The starting design was a 91-residue minibinder that laid its strands across the helices of the target, a DUF2383 domain-containing protein.

Target sequence: MNHINQTNSECIDVCNELLRGERSAVEAYDIAIKKFSDEPKLNELSNIRNEHAVAIGILEVNIRSMRGEPDDDSGAWGTTVKMIQHTASFFGAESAIEALQNGEKHGVDLYTKALSDGHVLPECKEMIRAELLPRVNRHIVTLERLEELVD

Starting design: MKKIFKLIDEEFPDEEIRKKVKDAVERVFEELSDEERELLENADVEVIEDDGVLFKFKKKDLGLAIYFDDDGNYNAIIKRKGKKPIMIYGN

Structure prediction before any mutation:
């Protein structure tokens, strides 16, 4: 077994965890957007959702460049998705935005962990640092502002 | 916590997962006052099975929802009317 292939396999696994997170983020935002489509103050959720969709594409290309297979599964946002799906009407828009914020904060933790992981290749760390992590940090700021508007 | 533990016994047959779920519920209930715990003990509990299990409680101005996946990972929301929701996340 080739040591380089073993090293790439661990990097691919980390990037697939990030990819599964981005897929479930898109699912979570789609549910929230549908549930609160009559809230014009929340129109910005569509922009955030689309940035997560772009992140899916970035991660897919990156995984394939390492000769990995991008996962089709959803990831760590799965409990957030189910929470929004079943509670948004019950608890209102503020609770859905708070759930989305916690999902984004989990995403920050995953990206930050990947940046410190010795198995993650330098080019993957640069992609995270330059493109993915800054977007997630901006989403948190945007969601904090939106939560204040619907409060 | 008698009502939700009885429901957990019914919904989670695996002893290790059941213990993890009960521990998580205790952790979530630590964010509640004694009065709030009493309110939820008397609340109607909605149980929704969707890949995992969601428990929803609402009484007066207090709401609680906890979703568990098959592995016992969870999210919880505590919502008090007029106050920012409290989110709890665990695994």
């Amino acid at each position: 077994m080739n040591h380089i292939n073993q090293t790439n396999s661990e990097c691919i696994d980390v990037c697939n965890e990030l990819l599964r997170g981005e897929r479930s983020a898109v699912e979570a935002y789609d549910i929230a957007i549908k549930k609160f489509s009559d809230e014009p103050k929340l129109n910005e959720l569509s922009n955030i959702r689309n940035e997560h969709a772009v992140a899916i594409g970035i991660l897919e290309v990156n995984i394939r460049s390492m000769r990995g297979e991008p996962d089709d599964d959803s990831g760590a946002w799965g409990t957030t998705v189910k929470m929004i799906q079943h509670t948004a009407s019950f608890f209102g828009a503020e609770s859905a935005i708070e759930a989305l914020q916690n999902g984004e904060k989990h995403g920050v933790d995953l990206y930050t962990k990947a940046l410190s992981d010795g198995h993650v290749l330098p080019e993957c760390k640069e992609m995270i640092r330059a493109e993915l992590l800054p977007r997630v940090n901006r989403h948190i700021v945007t969601l904090e502002r939106l939560e204040e508007l619907v409060d | 916590m008698k009502k939700i533990f009885k429901l957990i016994d019914e919904e989670f047959p695996d002893e290790e997962i059941r213990k993890k779920v009960k521990d998580a519920v205790e952790r979530v209930f630590e964010e509640l006052s004694d009065e709030e715990r009493e309110l939820l003990e008397n609340a109607d509990v909605e149980v929704i099975e969707d890949d995992g299990v969601l428990f929803k409680f609402k009484k007066k101005d207090l709401g609680l929802a906890i979703y568990f996946d098959d592995d016992g990972n969870y999210n919880a929301i505590i919502k008090r009317k007029g106050k920012k929701p409290i989110m709890i996340y665990g695994n």

The binder's Leu54, Ala65 and Ile77 met the target's Met83, with the latter two also reaching Phe91. Binder Asp50 and Asp51 formed salt bridges with target Lys82, while binder Pro85 and Met87 lay against the helix carrying Glu98. All structures here were computed, and every statement about binding came from a prediction rather than a measurement. Each candidate was made from the best design so far, called the baseline, and compared with it.

With I86M swapped in, the binder was predicted to bind just like the baseline. Neither isoleucine nor methionine at this strand position kept steady contact with the target, and the replacement was not retained.

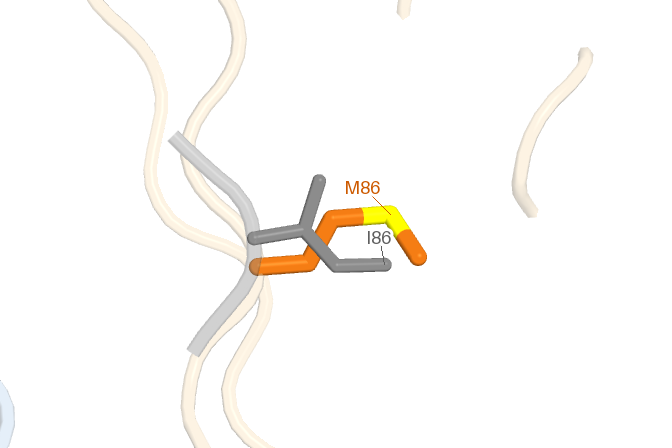
The I86M site, with the old side chain gray and the new one orange; target residues, blue in these close-ups, are too distant to appear. Throughout, dashed lines are the polar contacts of just the one model drawn; the text goes by what most predictions agree on, which may be fewer bonds.

Of the baseline and the G63K candidate, the better predicted binder was the candidate. Gly63 had only grazed target Phe91. Lysine lay against target Phe90 and Phe91 and hydrogen-bonded to the Phe90 backbone. Its long hydrocarbon stem can cover aromatic rings while its amine reaches a carbonyl, which probably outweighed the contacts lost at binder Asn75 and Lys84. G63K entered the baseline.

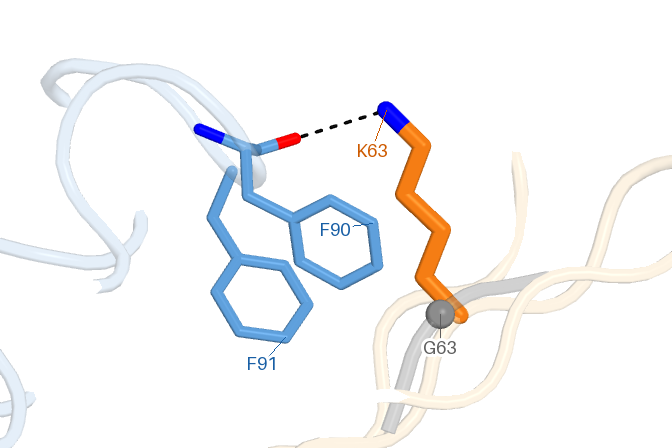
G63K beside target Phe90 and Phe91.

With F57Y, Y74P and K79H applied together, predicted binding was greatly reduced, and no reliable pose emerged. Binder Phe57 and Tyr74 had been marginal contacts, whereas Lys79 had rested on target Phe91 and paired with Glu94. Histidine is shorter and mostly uncharged, and proline disrupts strand hydrogen bonding, but the blame could not be assigned.

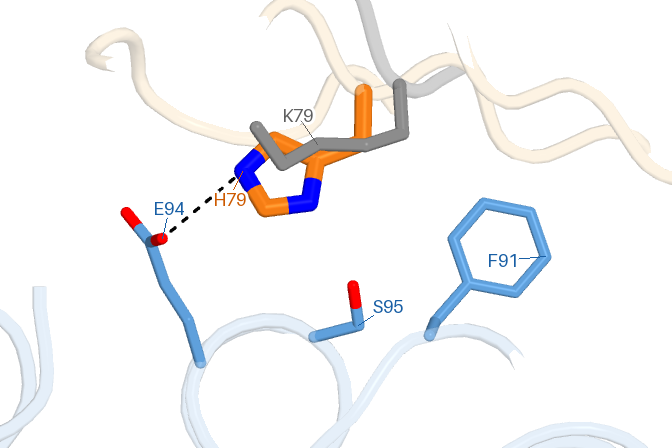
K79H with target Phe91, Glu94 and Ser95.

The verdict on K56N was that it should bind worse. Binder Lys56 had hydrogen-bonded to the backbone of target His86 and leaned on Thr87 and Phe90. Asparagine kept only Phe90, apparently being too short to span the rest.

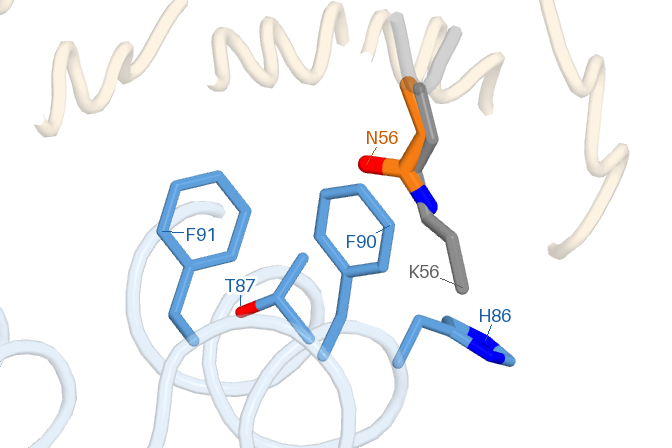
K56N near target His86, Thr87, Phe90 and Phe91.

If tested, Y74T was expected to come out behind the baseline. Binder Tyr74 had merely brushed target Thr79, and threonine made no steady contact. Binder Lys56 also lost target Thr87. Such small changes did not clearly explain the result.

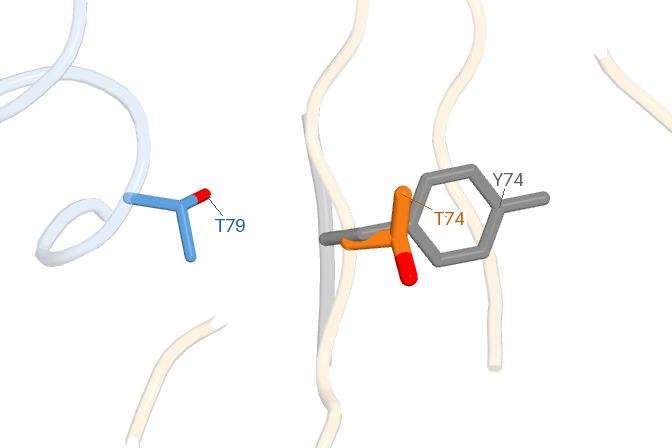
Y74T beside target Thr79.

Swapping in I77M gave a stronger predicted binder. Isoleucine had touched target Met83 and Phe91; methionine kept Phe91 and reached Ser95 in place of Met83. An unbranched, flexible side chain may have fitted better between the target's helices. I77M joined G63K in the baseline.

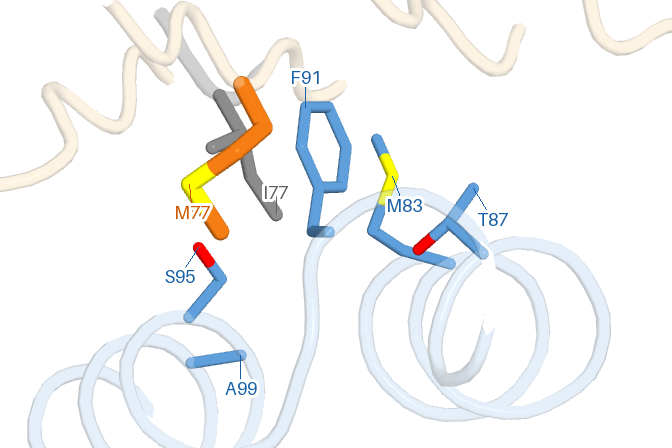
I77M among target Met83, Thr87, Phe91, Ser95 and Ala99.

Between the baseline and the Y89F candidate, the prediction favored neither. Binder Tyr89 had skimmed target Asn102, and phenylalanine skimmed Ala76, Thr79 and His106 instead. Neither ring was firmly engaged in this pose, so the hydroxyl seemed to matter little. Tyrosine stayed.

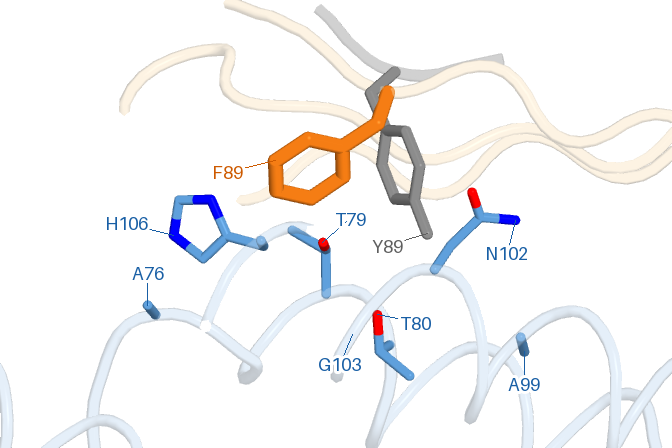
Y89F with nearby target residues including Ala76, Thr79, Asn102 and His106.

With K56N and N75T applied together, binding was predicted to be reduced. Asn56 again kept only target Phe90. Binder Asn75 had rested against target Thr79 and Met83, and threonine preserved those contacts while adding hydrogen bonds to Thr79 and Thr80, including the Thr80 backbone. Binder Asp69 and Met87 also gained contacts, but the pair of replacements was dropped.

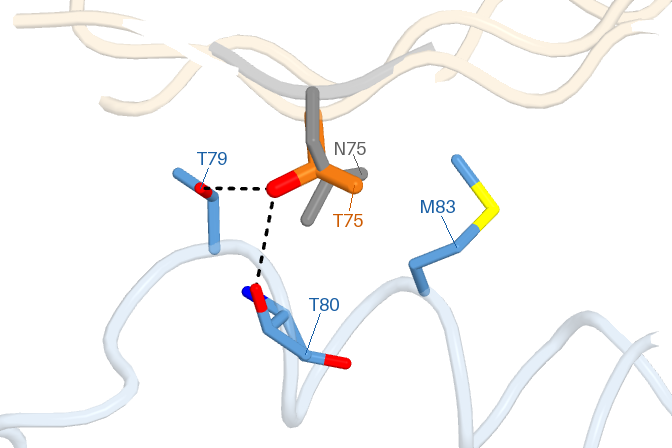
N75T against target Thr79, Thr80 and Met83.

As for K56N alone, now on the baseline containing Met77, it was predicted to bind far worse. The hydrogen bond to target His86 and the contact with Thr87 disappeared as before. Since the same baseline had suffered less when N75T was included, threonine probably offset part of the damage, its hydroxyl suiting the target's own threonines.

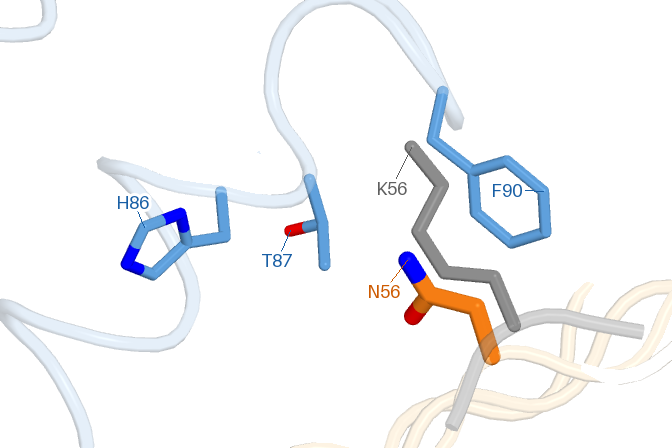
K56N with target His86, Thr87 and Phe90.

A candidate carrying A76Q and P85Q was expected to finish behind the baseline. Binder position 76 only grazed target Met83 with either side chain. Binder Pro85 had nestled against target Glu94, Ser95 and Glu98, and glutamine gave up Glu98. Binder Lys56 and Asn75 also lost contacts, so the cost could not be traced to one replacement.

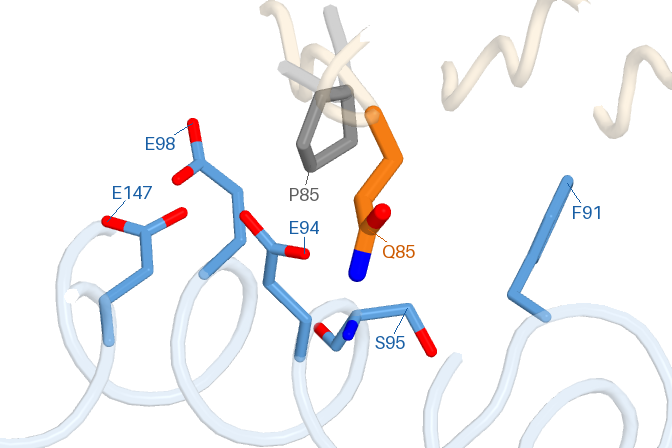
P85Q near target Phe91, Glu94, Ser95, Glu98 and Glu147.

Putting in P85A by itself left a weaker predicted binder. Alanine came only lightly against target Ser95 and Glu98. In this setting, the proline ring presumably supplied contact surface and loop stiffness that a methyl group could not.

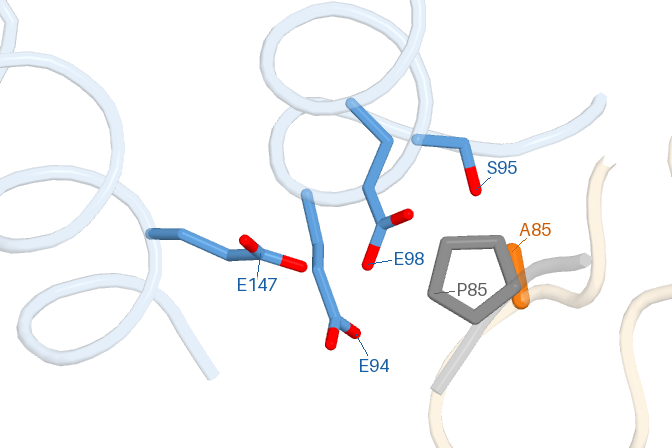
P85A with target Glu94, Ser95, Glu98 and Glu147.

Of the baseline and a candidate combining F57W, M77L and P85D, the better predicted binder was the baseline, by a wide margin. Trp57 lost the faint touch that phenylalanine had made with target Phe90, and Leu77 kept Phe91 but not Ser95. Asp85 traded proline's snug fit for a hydrogen bond to Ser95, placing a negative charge near target Glu94 and Glu98. Repulsion was plausible, though these effects were not separated.

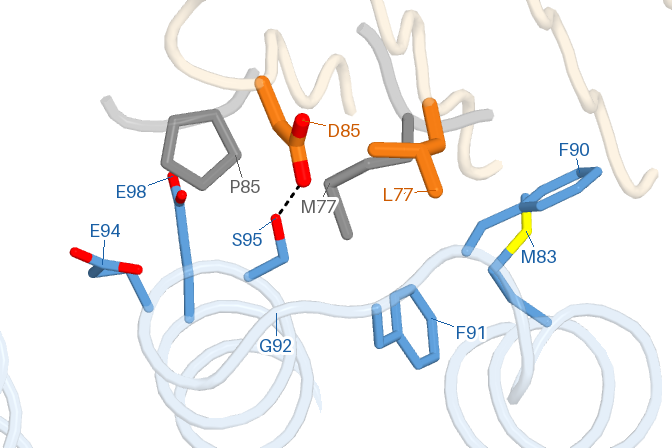
M77L and P85D with target residues including Phe91, Glu94, Ser95 and Glu98.

With L54A applied, computed binding was reduced. Binder Leu54 had covered target His86 and Thr87, whereas alanine held no steady contact. Binder Ile48 came away from His86, and Asp50 and Asp51 no longer nestled against Lys82. Although binder Ala65 gained target Phe90, removing bulk seemed to loosen this edge of the interface.

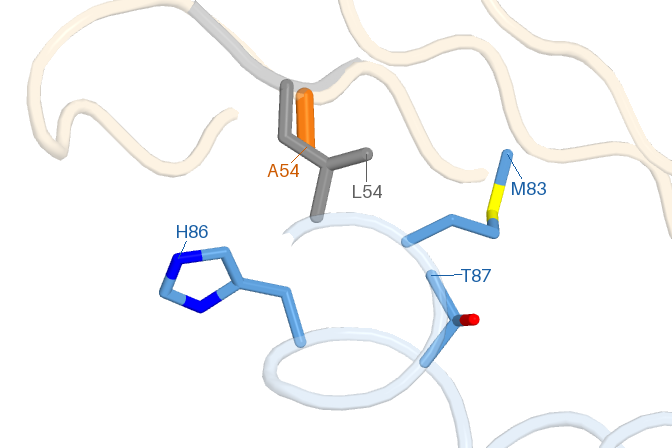
L54A near target Met83, His86 and Thr87.

The outlook for L54F together with L64V was weaker predicted binding. Phe54 spread over target Lys82, Met83 and His86 but gave up Thr87, while binder position 64 remained at the fringe of target Phe90 and Phe91. Binder Lys56 lost Thr87 and Ala65 lost Met83. Either replacement could have been responsible.

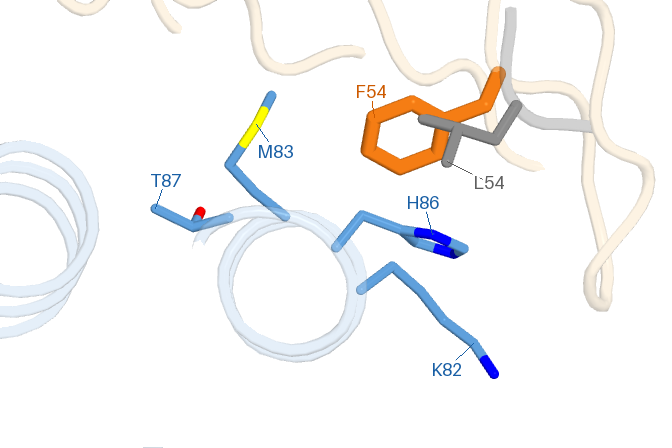
L54F against target Lys82, Met83, His86 and Thr87.

If N75T, P85A and G90F were tested together, they were expected to come out far ahead of the baseline. Thr75 again hydrogen-bonded to target Thr79 and Thr80. Ala85 gave up proline's contacts with Glu94 and Ser95, but its backbone now hydrogen-bonded to target Glu98 and Asn102. Binder position 90, out of steady contact as glycine, laid its new ring against target Ala76 and Trp77, a natural partner for an aromatic group.

The pose also adjusted: binder Ala65, Asp69 and Asn73 gained contacts, while Ile48, Asp50 and Leu54 lost some around target His86 and Thr87. No single replacement could take the credit, and all three entered the baseline, including an alanine that had been unfavorable alone.

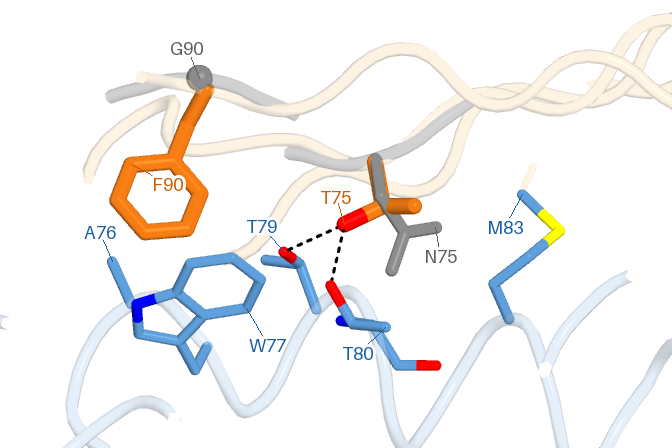
N75T and G90F with target Ala76, Trp77, Thr79, Thr80 and Met83, the old binder overlaid on the new pose.

With L54F and K60D swapped in, the binder ended up stronger by prediction. Leu54 had by now been touching only target His86, and phenylalanine added Lys82 and Met83. Binder position 60 made no steady contact as lysine or aspartate. Binder Lys56 gained a hydrogen bond to His86, and Met77 reached Ala99. The broader ring was a plausible contributor, but it had been part of a losing pair on an earlier baseline, and an indirect effect of the charge reversal remained possible. Both replacements were carried forward.

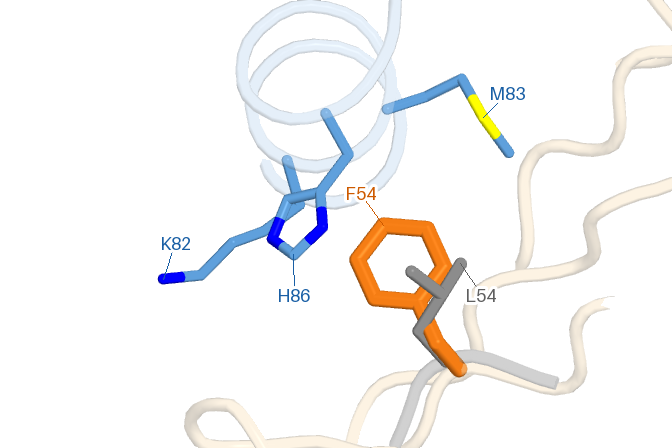
L54F with target Lys82, Met83 and His86.

Between the baseline and a candidate with Y67W and Y89H, the prediction strongly favored the baseline. Trp67 touched target Thr79 and Lys82 just as tyrosine had. Binder Tyr89, however, had by this stage settled against target Trp77 and His106, hydrogen-bonding to the backbone of Asn102 and Gly103; histidine only brushed Asn102. Binder Lys56 also lost its bond to His86, amid other gains and losses. The shorter ring at position 89 was the likelier cause, though it was not tested alone.

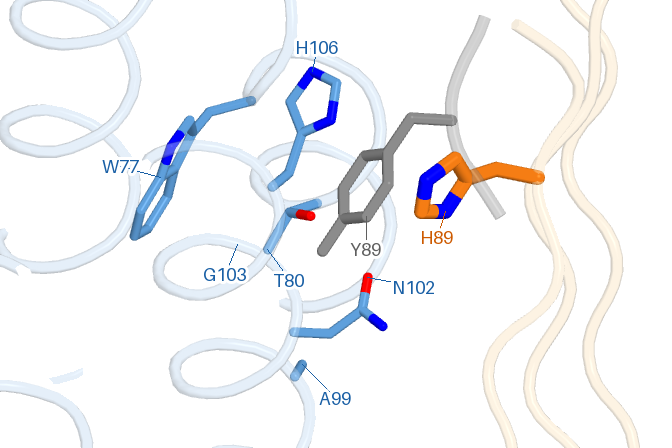
Y89H among target residues including Trp77, Asn102, Gly103 and His106.

The best design overall carried L54F, K60D, G63K, N75T, M77 from the I77M replacement, P85A and G90F. It was predicted to bind far better than the start, with a confidently modelled interface.

Final design: MKKIFKLIDEEFPDEEIRKKVKDAVERVFEELSDEERELLENADVEVIEDDGVFFKFKKDDLKLAIYFDDDGNYTAMIKRKGKKAIMIYFN

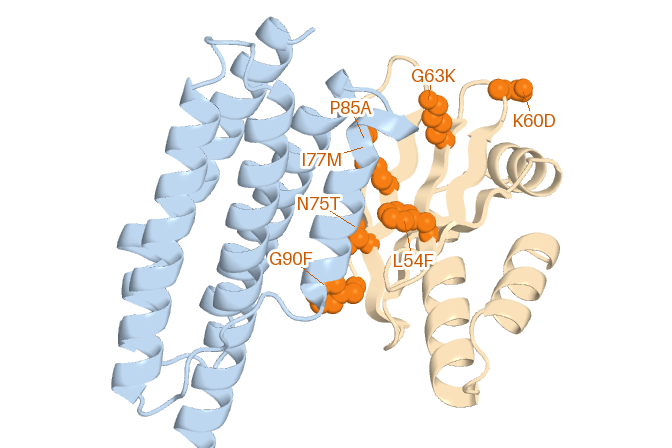
The whole final complex, with the target pale blue, the binder pale orange and side chains that differ from the start as orange spheres.

The predictions favored a binder that covered the target's hydrophobic Met83, Phe90 and Phe91 while meeting the polar groups around them. The clearest evidence supported long side chains: lysine at binder position 63 to lie along the phenylalanines, lysine at 56 to reach His86, and flexible methionine at 77. Position 54 needed hydrophobic bulk near His86, and threonine at 75 appeared to suit target Thr79 and Thr80. With less direct evidence, the final model also favored aromatic rings at binder positions 89 and 90 around target Trp77, and aspartates at 50 and 51 opposite Lys82.

The predictions argued against shortening binder positions 54 and 56, or replacing Tyr74 with threonine. Histidine at 79 or 89 and aspartate at 85 appeared only in poorly performing combinations and so warranted caution. Position 85 depended on its surroundings: proline was preferred in the earlier pose, and alanine was favored only in combination with Thr75 and Phe90, when its backbone could bond to the target.